Side-chain replacements in a minibinder against a bacterial dehydratase domain

The target was a bacterial FAS1-like dehydratase domain-containing protein, possibly represented here by a single domain.

Target sequence: MLGDNIIGRKYESDYEVSYEKVKEYVRVLDDQNPHYTDREFVKSLDGGHPYAPPTFAAIYCQPAMNHLYFDPEFSKLVPRLVHGEQEYHFHEPVRAGDKIHTIAVIDNNYTKTNQAGKVHRIFEIRTTSSNQDGQTVCTGLYTLVIRGE

Starting minibinder sequence: GIYSFAILNVNLDAPFRIIFRIGDERLIVYVDEDLKAKAFYIDPNGKIKELKNVKASIKRDADGNAFLVFEIDDDD

Predicted starting complex, target first:
């Protein structure tokens, strides 16, 4: 059915974690919204290669997800897209200077009918992000909902 | 404590759930289209604590990317 032809497609990106981008992200959080866990993680700096807060995954995963959103077979669905759920599972820490490779895969595509009789399509996208040493830093699961007409 | 974090590509046309996991700990955040938010911490034993003073806002970085930023101040 709709979108079945893209199940299993891989969308990949490489992201270089710069010290300046990590500082910018931390400033967005620290200036107005101090964060205990992220502040402790950042404060554990090691010799000038600061750790990125775990939620920096939102930045380094985005290029791979953008490739998915711009796939012509998927982009036609985007006007009806709402975000149902997003899960991040953090593993190894990320530091400035790391090079992160992210793979996003469309694992599943199924339908649900709501109480109004509208058929919604659900896409489940799995992400895996690894550093230059082959260590997994983050895995994610995106549940995207295409609203019925 | 105070927790702050952000995600990109916010689409707030419907309620949305975010799950953060480290080891056996989880933070689950619900946010609706009006930026009303709730958050729950689940410890390694599965015990659930609703966090207080959860706020959501939209902020931009120097490149113009929009972030949905959560602030949780559960020191009360």
């Amino acid at each position: 059915m709709l979108g079945d032809n893209i199940i299993g497609r891989k969308y990949e990106s490489d992201y270089e974690v710069s010290y300046e981008k990590v500082k910018e992200y931390v400033r967005v959080l620290d200036d107005q919204n101090p964060h205990y866990t992220d502040r402790e993680f950042v404060k554990s700096l090691d010799g000038g290669h600061p750790y990125a807060p775990p939620t920096f995954a939102a930045i380094y995963c985005q290029p791979a997800m953008n490739h998915l959103y711009f796939d012509p077979e998927f982009s036609k669905l985007v006007p009806r897209l709402v975000h149902g759920e997003q899960e991040y599972h953090f593993h190894e820490p990320v530091r400035a200077g790391d090079k992160i490779h992210t793979i996003a895969v469309i694992d599943n595509n199924y339908t649900k009918t709501n109480q109004a009789g509208k058929v919604h399509r659900i896409f489940e996208i799995r992400t895996t992000s690894s550093n230059q040493d082959g260590q997994t830093v983050c895995t994610g699961l995106y549940t995207l909902v295409i609203r019925g007409e | 404590g105070i927790y702050s974090f952000a995600i990109l590509n916010v689409n707030l046309d419907a309620p949305f759930r975010i799950i953060f996991r480290i080891g056996d700990e989880r933070l689950i955040v619900y946010v609706d289209e009006d930026l009303k938010a709730k958050a729950f911490y689940i410890d390694p034993n599965g015990k659930i604590k609703e966090l207080k003073n959860v706020k959501a806002s939209i902020k931009r970085d120097a490149d113009g990317n929009a972030f949905l930023v959560f602030e949780i101040d559960d020191d009360d």

Nothing was tested experimentally, and all structures and effects on binding are model predictions.

The first candidate changed I to E at position 2 and N to H at position 9. Binder I2 had grazed target H35, Y36 and T37, and binder N9 had rested against target Q62. The candidate ranked level with the parent sequence, the best design so far, which was kept. Neither new residue held a steady contact, suggesting that the old contacts contributed little.

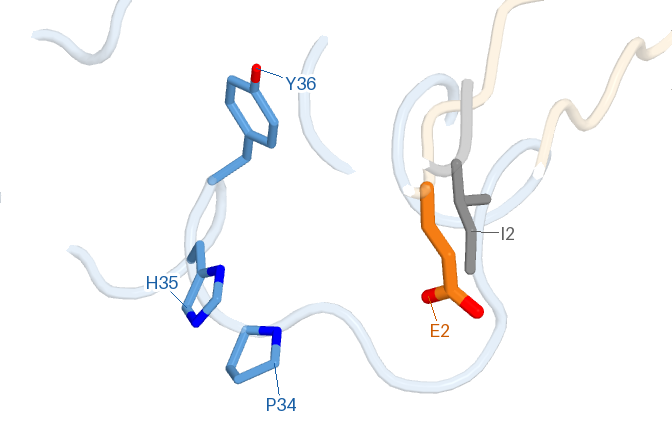
I to E at position 2 near target P34, H35 and Y36, with the old side chain gray, the new one orange and target residues blue. Dashes in these pictures mark polar contacts in a single prediction; the text goes by what most predictions agree on, which may be fewer bonds.

The next replacements were S to N at position 4 and F to I at position 5, where the binder's first strand met target L29 and T55, respectively. Predicted binding was essentially unchanged, and neither was adopted. Both contacts survived, and binder N4 added a hydrogen bond to the target L29 backbone, but binder A6 lost its bond to target Y25, perhaps offsetting the gain.

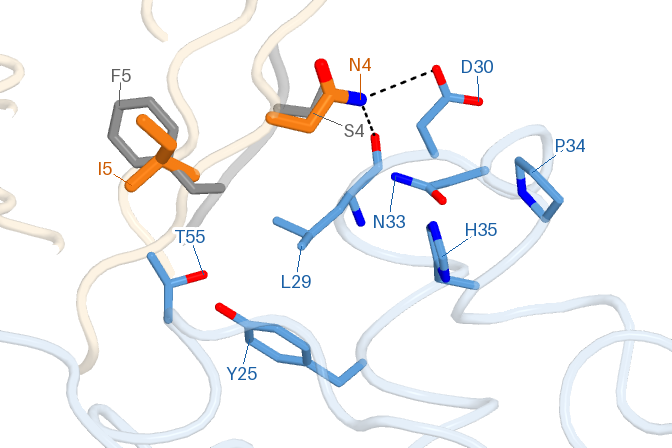
S to N at position 4 and F to I at position 5, with target Y25, L29, D30 and T55.

In the following loop, L to M at position 8 was paired with N to Q at position 9. The leucine had touched target I59 and Q62, and the asparagine Q62 alone. This candidate tied with the parent sequence and was set aside. Binder M8 kept only Q62 and binder Q9 had no stable partner, so the loop appeared to tolerate a looser fit.

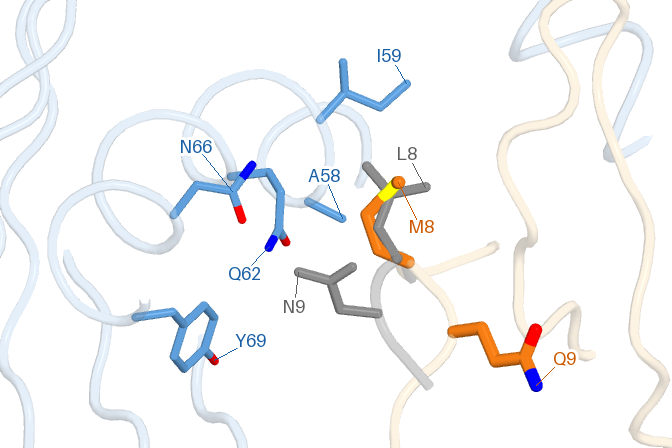
L to M at position 8 and N to Q at position 9, with target A58, I59 and Q62.

Another candidate carried I to Y at position 19 and F to W at position 67. Binder I19, in the second strand, had lain against target E85 and E87, with backbone hydrogen bonds to Q86 and Y88. Binder F67 had contacted target Y25 and I59. The pair came out behind in the prediction. Binder Y19 preserved its contacts and W67 additionally reached target V28, but the salt bridge from binder D61 to target K21 disappeared. The bulkier tryptophan may have displaced its neighbors, although it was not tested alone.

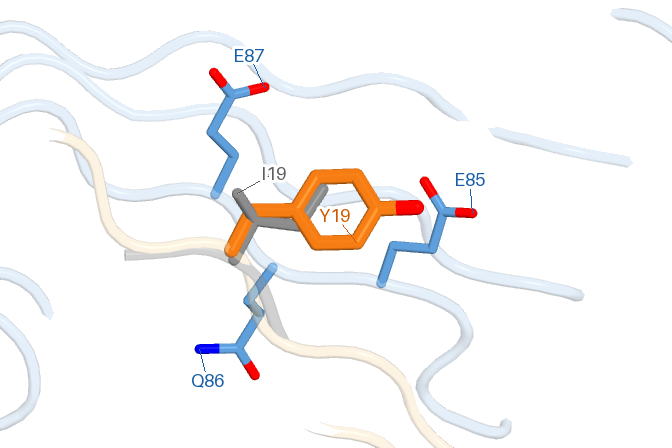
I to Y at position 19, with target E85, Q86 and E87.

F to H at position 16 was then combined with F to M at position 20. The first ring had covered target H83 through Q86, and the second had sat against target T55, Y88 and F90. The ranking hardly moved, and the parent sequence stayed. Binder H16 added hydrogen bonds to target Q86 and the H83 and G84 backbone, while binder M20 retained only F90. A gain at one site may have balanced a loss at the other.

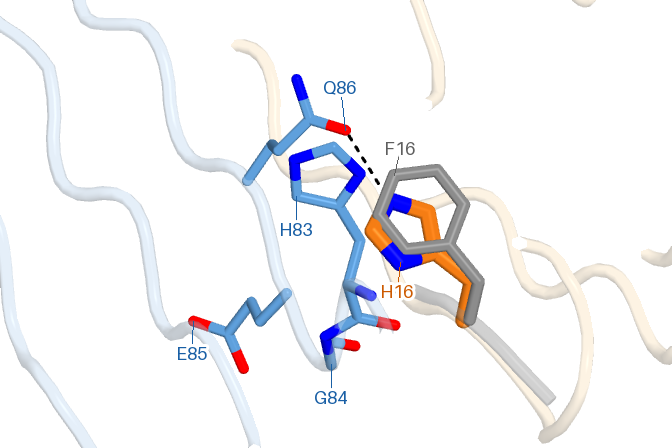
F to H at position 16, with target H83, G84, E85 and Q86.

Near the binder's N terminus, I to K at position 2 accompanied Y to F at position 3. Both original residues had only brushed the target, around Y36. Expected binding was about the same, so neither replacement was retained. Binder K2 found no lasting partner and F3 merely skimmed target T55, consistent with a peripheral role.

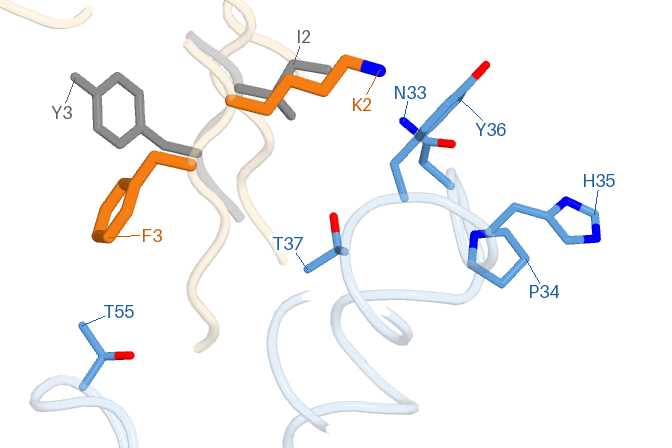
I to K at position 2 and Y to F at position 3, with target H35, Y36, T37 and T55.

The next candidate had R to Q at position 17 and E to A at position 71. Binder R17 had formed a salt bridge with target E85 and backbone bonds with G84 and Q86, while binder E71 had touched target N33. It was expected to be a weaker binder. The glutamine kept the backbone bonds but made only a hydrogen bond in place of the salt bridge, and the alanine lost N33. Removing the positive charge beside an acidic residue, losing the N33 contact, or both could have been responsible.

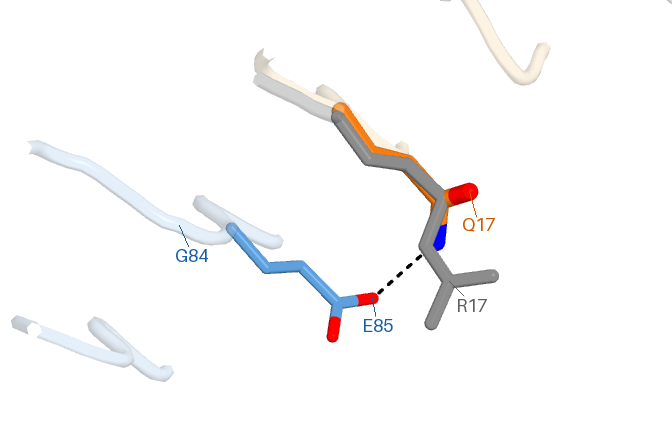
R to Q at position 17, with target G84 and E85.

N to V at position 11 was tried with F to Y at position 20. The asparagine had hydrogen-bonded to the target L81 backbone, and the phenylalanine had contacted target T55, Y88 and F90. The prediction showed no clear difference, and the parent sequence remained. Binder V11 lost the hydrogen bond, whereas Y20 preserved the ring's contacts, suggesting room for a hydroxyl group.

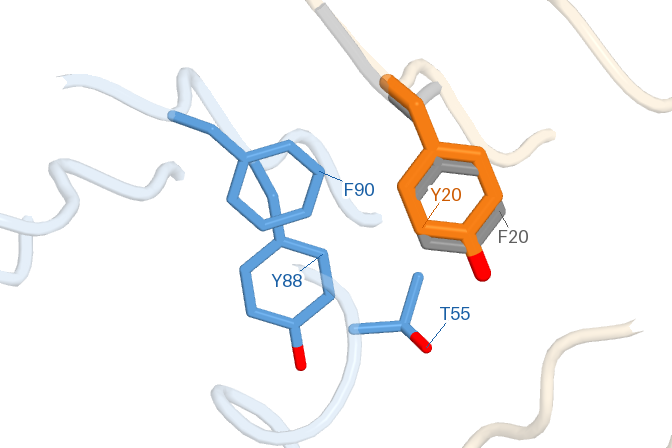
F to Y at position 20, with target T55, Y88 and F90.

F to R at position 20 and F to D at position 67 replaced the rings facing target T55, Y88 and F90 and target Y25 and I59, respectively. This candidate ranked far lower. The model could not place it on the target with confidence, so no new contacts could be assigned. Burying charges against largely nonpolar surfaces was probably costly, though the two effects could not be separated.

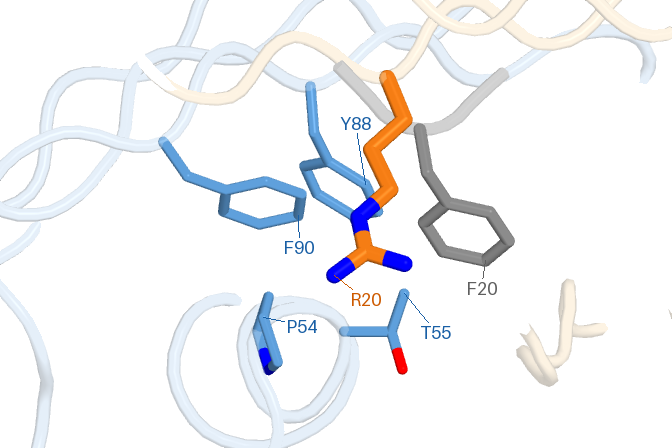
F to R at position 20, with target P54, T55, Y88 and F90.

S to K at position 4 was next paired with F to L at position 67. The serine had adjoined target L29, and the phenylalanine target Y25 and I59. The candidate was expected to be a stronger binder and became the parent sequence. Binder K4 reached target D31 and hydrogen-bonded to the D30 backbone, while binder L67 settled against target V28 instead. Lysine plausibly suited this acidic loop, and leucine stayed nonpolar with less bulk, but neither could be credited alone.

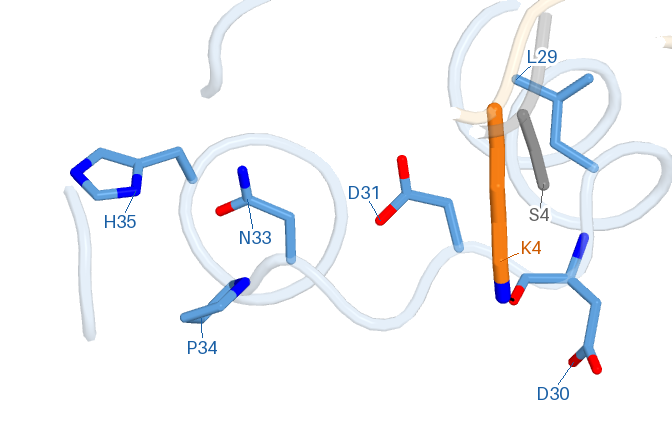
S to K at position 4, with target L29, D30 and D31.

On this background came F to Y at position 16 and R to K at position 17, where the binder had covered target H83 through Q86 and formed the E85 salt bridge. The result was level with the parent sequence and was not carried forward. Binder Y16 added a hydrogen bond to target Q86, and K17 kept the backbone bonds without the salt bridge. That bridge therefore seemed dispensable, at least here, with the positive charge retained.

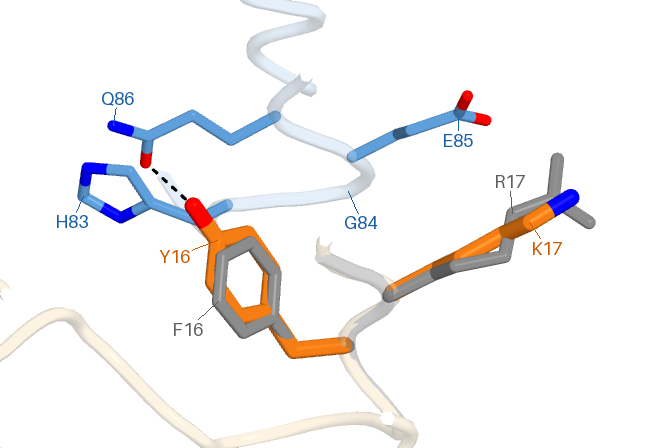
F to Y at position 16 and R to K at position 17, with target H83 through Q86.

The following candidate introduced N to P at position 9 and R to H at position 21. Binder N9 by then had no steady contact. Binder R21 had touched target H89, formed a salt bridge with E87 and made backbone bonds to Y88 and F90. The pair came out ahead in the prediction, and both entered the parent sequence. Binder H21 kept the backbone bonds and lay against E87, hydrogen-bonding to it. Binder P9 only grazed target H83, but its neighbor V10 gained contact with target L81 and a backbone hydrogen bond to H83. Proline may have fixed the loop in a useful shape, though the histidine could also have contributed.

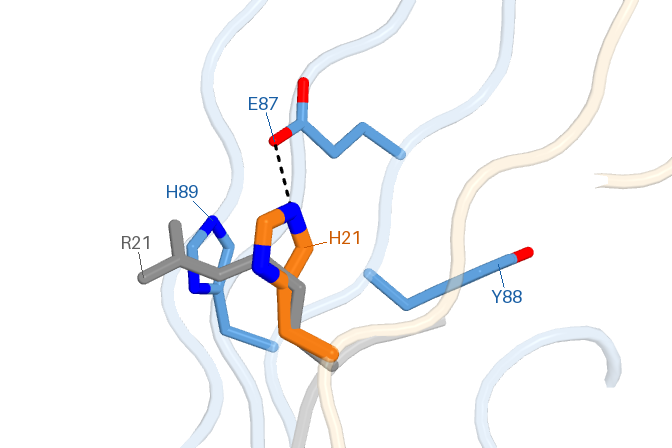
R to H at position 21, with target E87, Y88 and H89.

L to K at position 8 was then combined with A to S at position 14. The leucine had contacted target I59 and Q62, and the alanine target V82. The candidate ranked lower. Binder K8 kept both partners, but S14 made only marginal contact with V82. Charged or polar groups probably suited these isoleucine and valine surfaces less well.

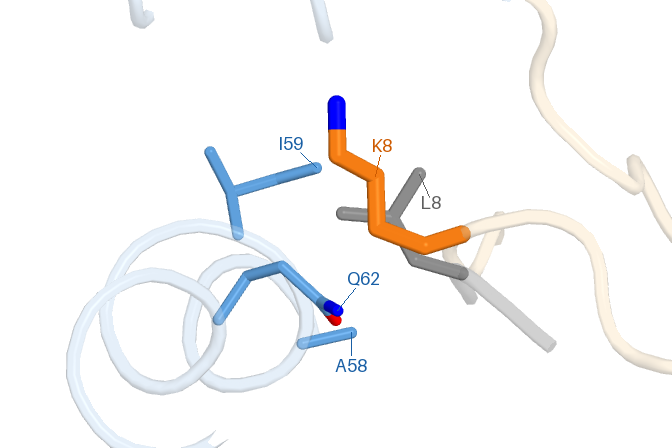
L to K at position 8, with target A58, I59 and Q62.

A to S at position 14, beside target V82, was also tried with F to A at position 16, whose ring now lay on target H83 and G84. Weaker binding was predicted. The serine kept V82, but binder A16 touched only H83, and binder V10 lost its bond to that residue. Removing the ring likely reduced coverage of the target strand, although the serine may have shared the blame.

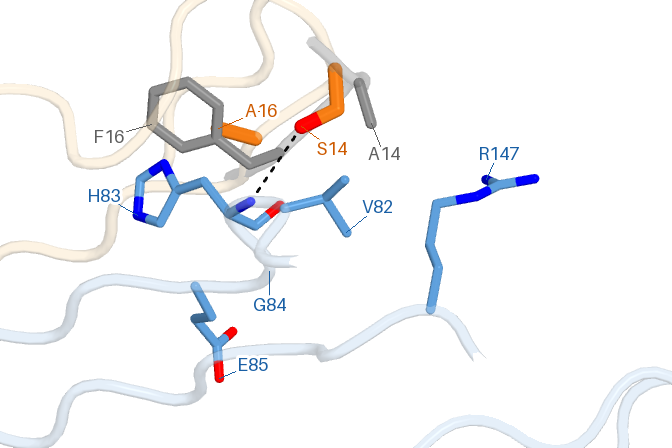
F to A at position 16 and A to S at position 14, with target V82, H83 and G84.

Another candidate changed F to Y at position 5, against target T55, and F to L at position 16, against target H83 and G84. It came out behind in the prediction. Binder Y5 kept T55 and L16 even added target E85, so the contacts did not explain the decline. A preference for a flat ring at position 16 would fit all the variants tried there, but remained an inference.

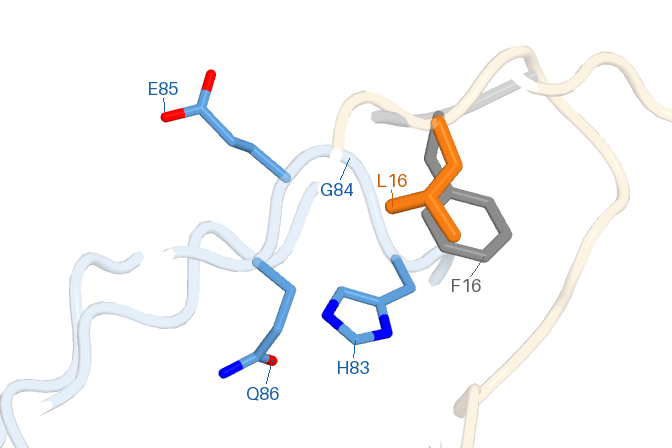
F to L at position 16, with target H83, G84, E85 and Q86.

A to E at position 14 was paired with A to Q at position 62. These alanines had, respectively, touched target V82 and made a backbone hydrogen bond to target E24. This candidate ranked below the parent sequence. Binder E14 only skimmed target V82 and R147, forming no salt bridge, and binder Q62 touched E24 without the hydrogen bond. Larger polar side chains may have fitted these loops poorly.

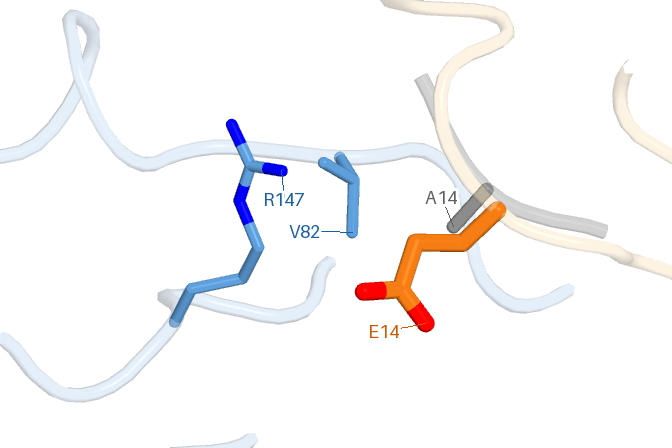
A to E at position 14, with target V82 and R147.

K to R at position 4 was combined with P to E at position 9. The lysine had engaged target D31 and the D30 backbone, and the proline had brushed target H83. The candidate was expected to be a weaker binder. Binder R4 gained a salt bridge with D30, but E9 had no steady partner, and binder V10 lost its L81 contact and H83 bond. This reversal supported a loop-shaping role for proline without proving it.

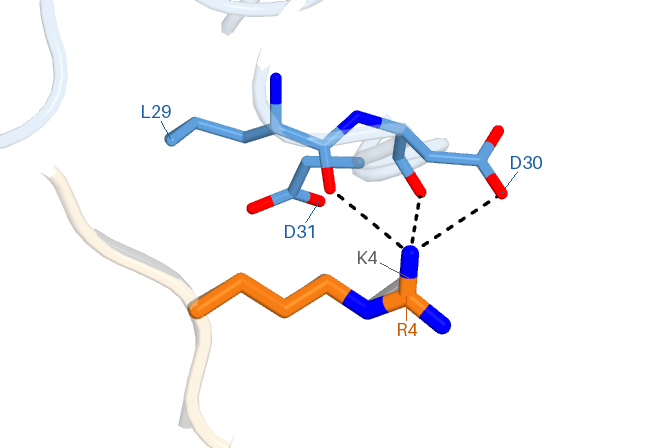
K to R at position 4, with target L29, D30 and D31.

The best design overall carried S to K at position 4, N to P at position 9, R to H at position 21 and F to L at position 67. It ranked higher than the starting sequence, and its interface was predicted with confidence.

Final sequence: GIYKFAILPVNLDAPFRIIFHIGDERLIVYVDEDLKAKAFYIDPNGKIKELKNVKASIKRDADGNALLVFEIDDDD

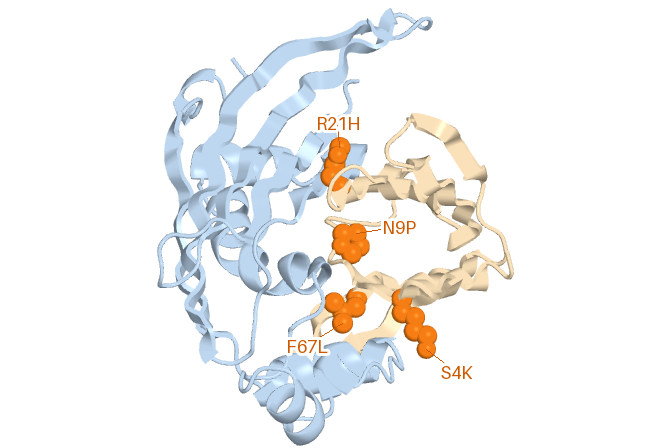
The final complex, with the target pale blue, the binder pale orange and side chains that differ from the start as orange spheres.

The predictions favored a binder strand paired with target G84 through F90 by backbone bonds from positions 17, 19 and 21. Along it, they favored an aromatic ring at 16, a positive residue at 17 beside target E85, an aromatic or nonpolar residue at 20 against target F90, and histidine at 21 beside target E87. Elsewhere they favored lysine at binder position 4 by the acidic loop, proline at 9, alanine at 14 and 62, and uncharged, nonpolar side chains at 8 and 67, with leucine at the latter. Candidates with charges at 8, 20 or 67, tryptophan at 67, polar residues at 14 or no ring at 16 ranked lower. Because every replacement was made as part of a pair, each of these preferences remained provisional.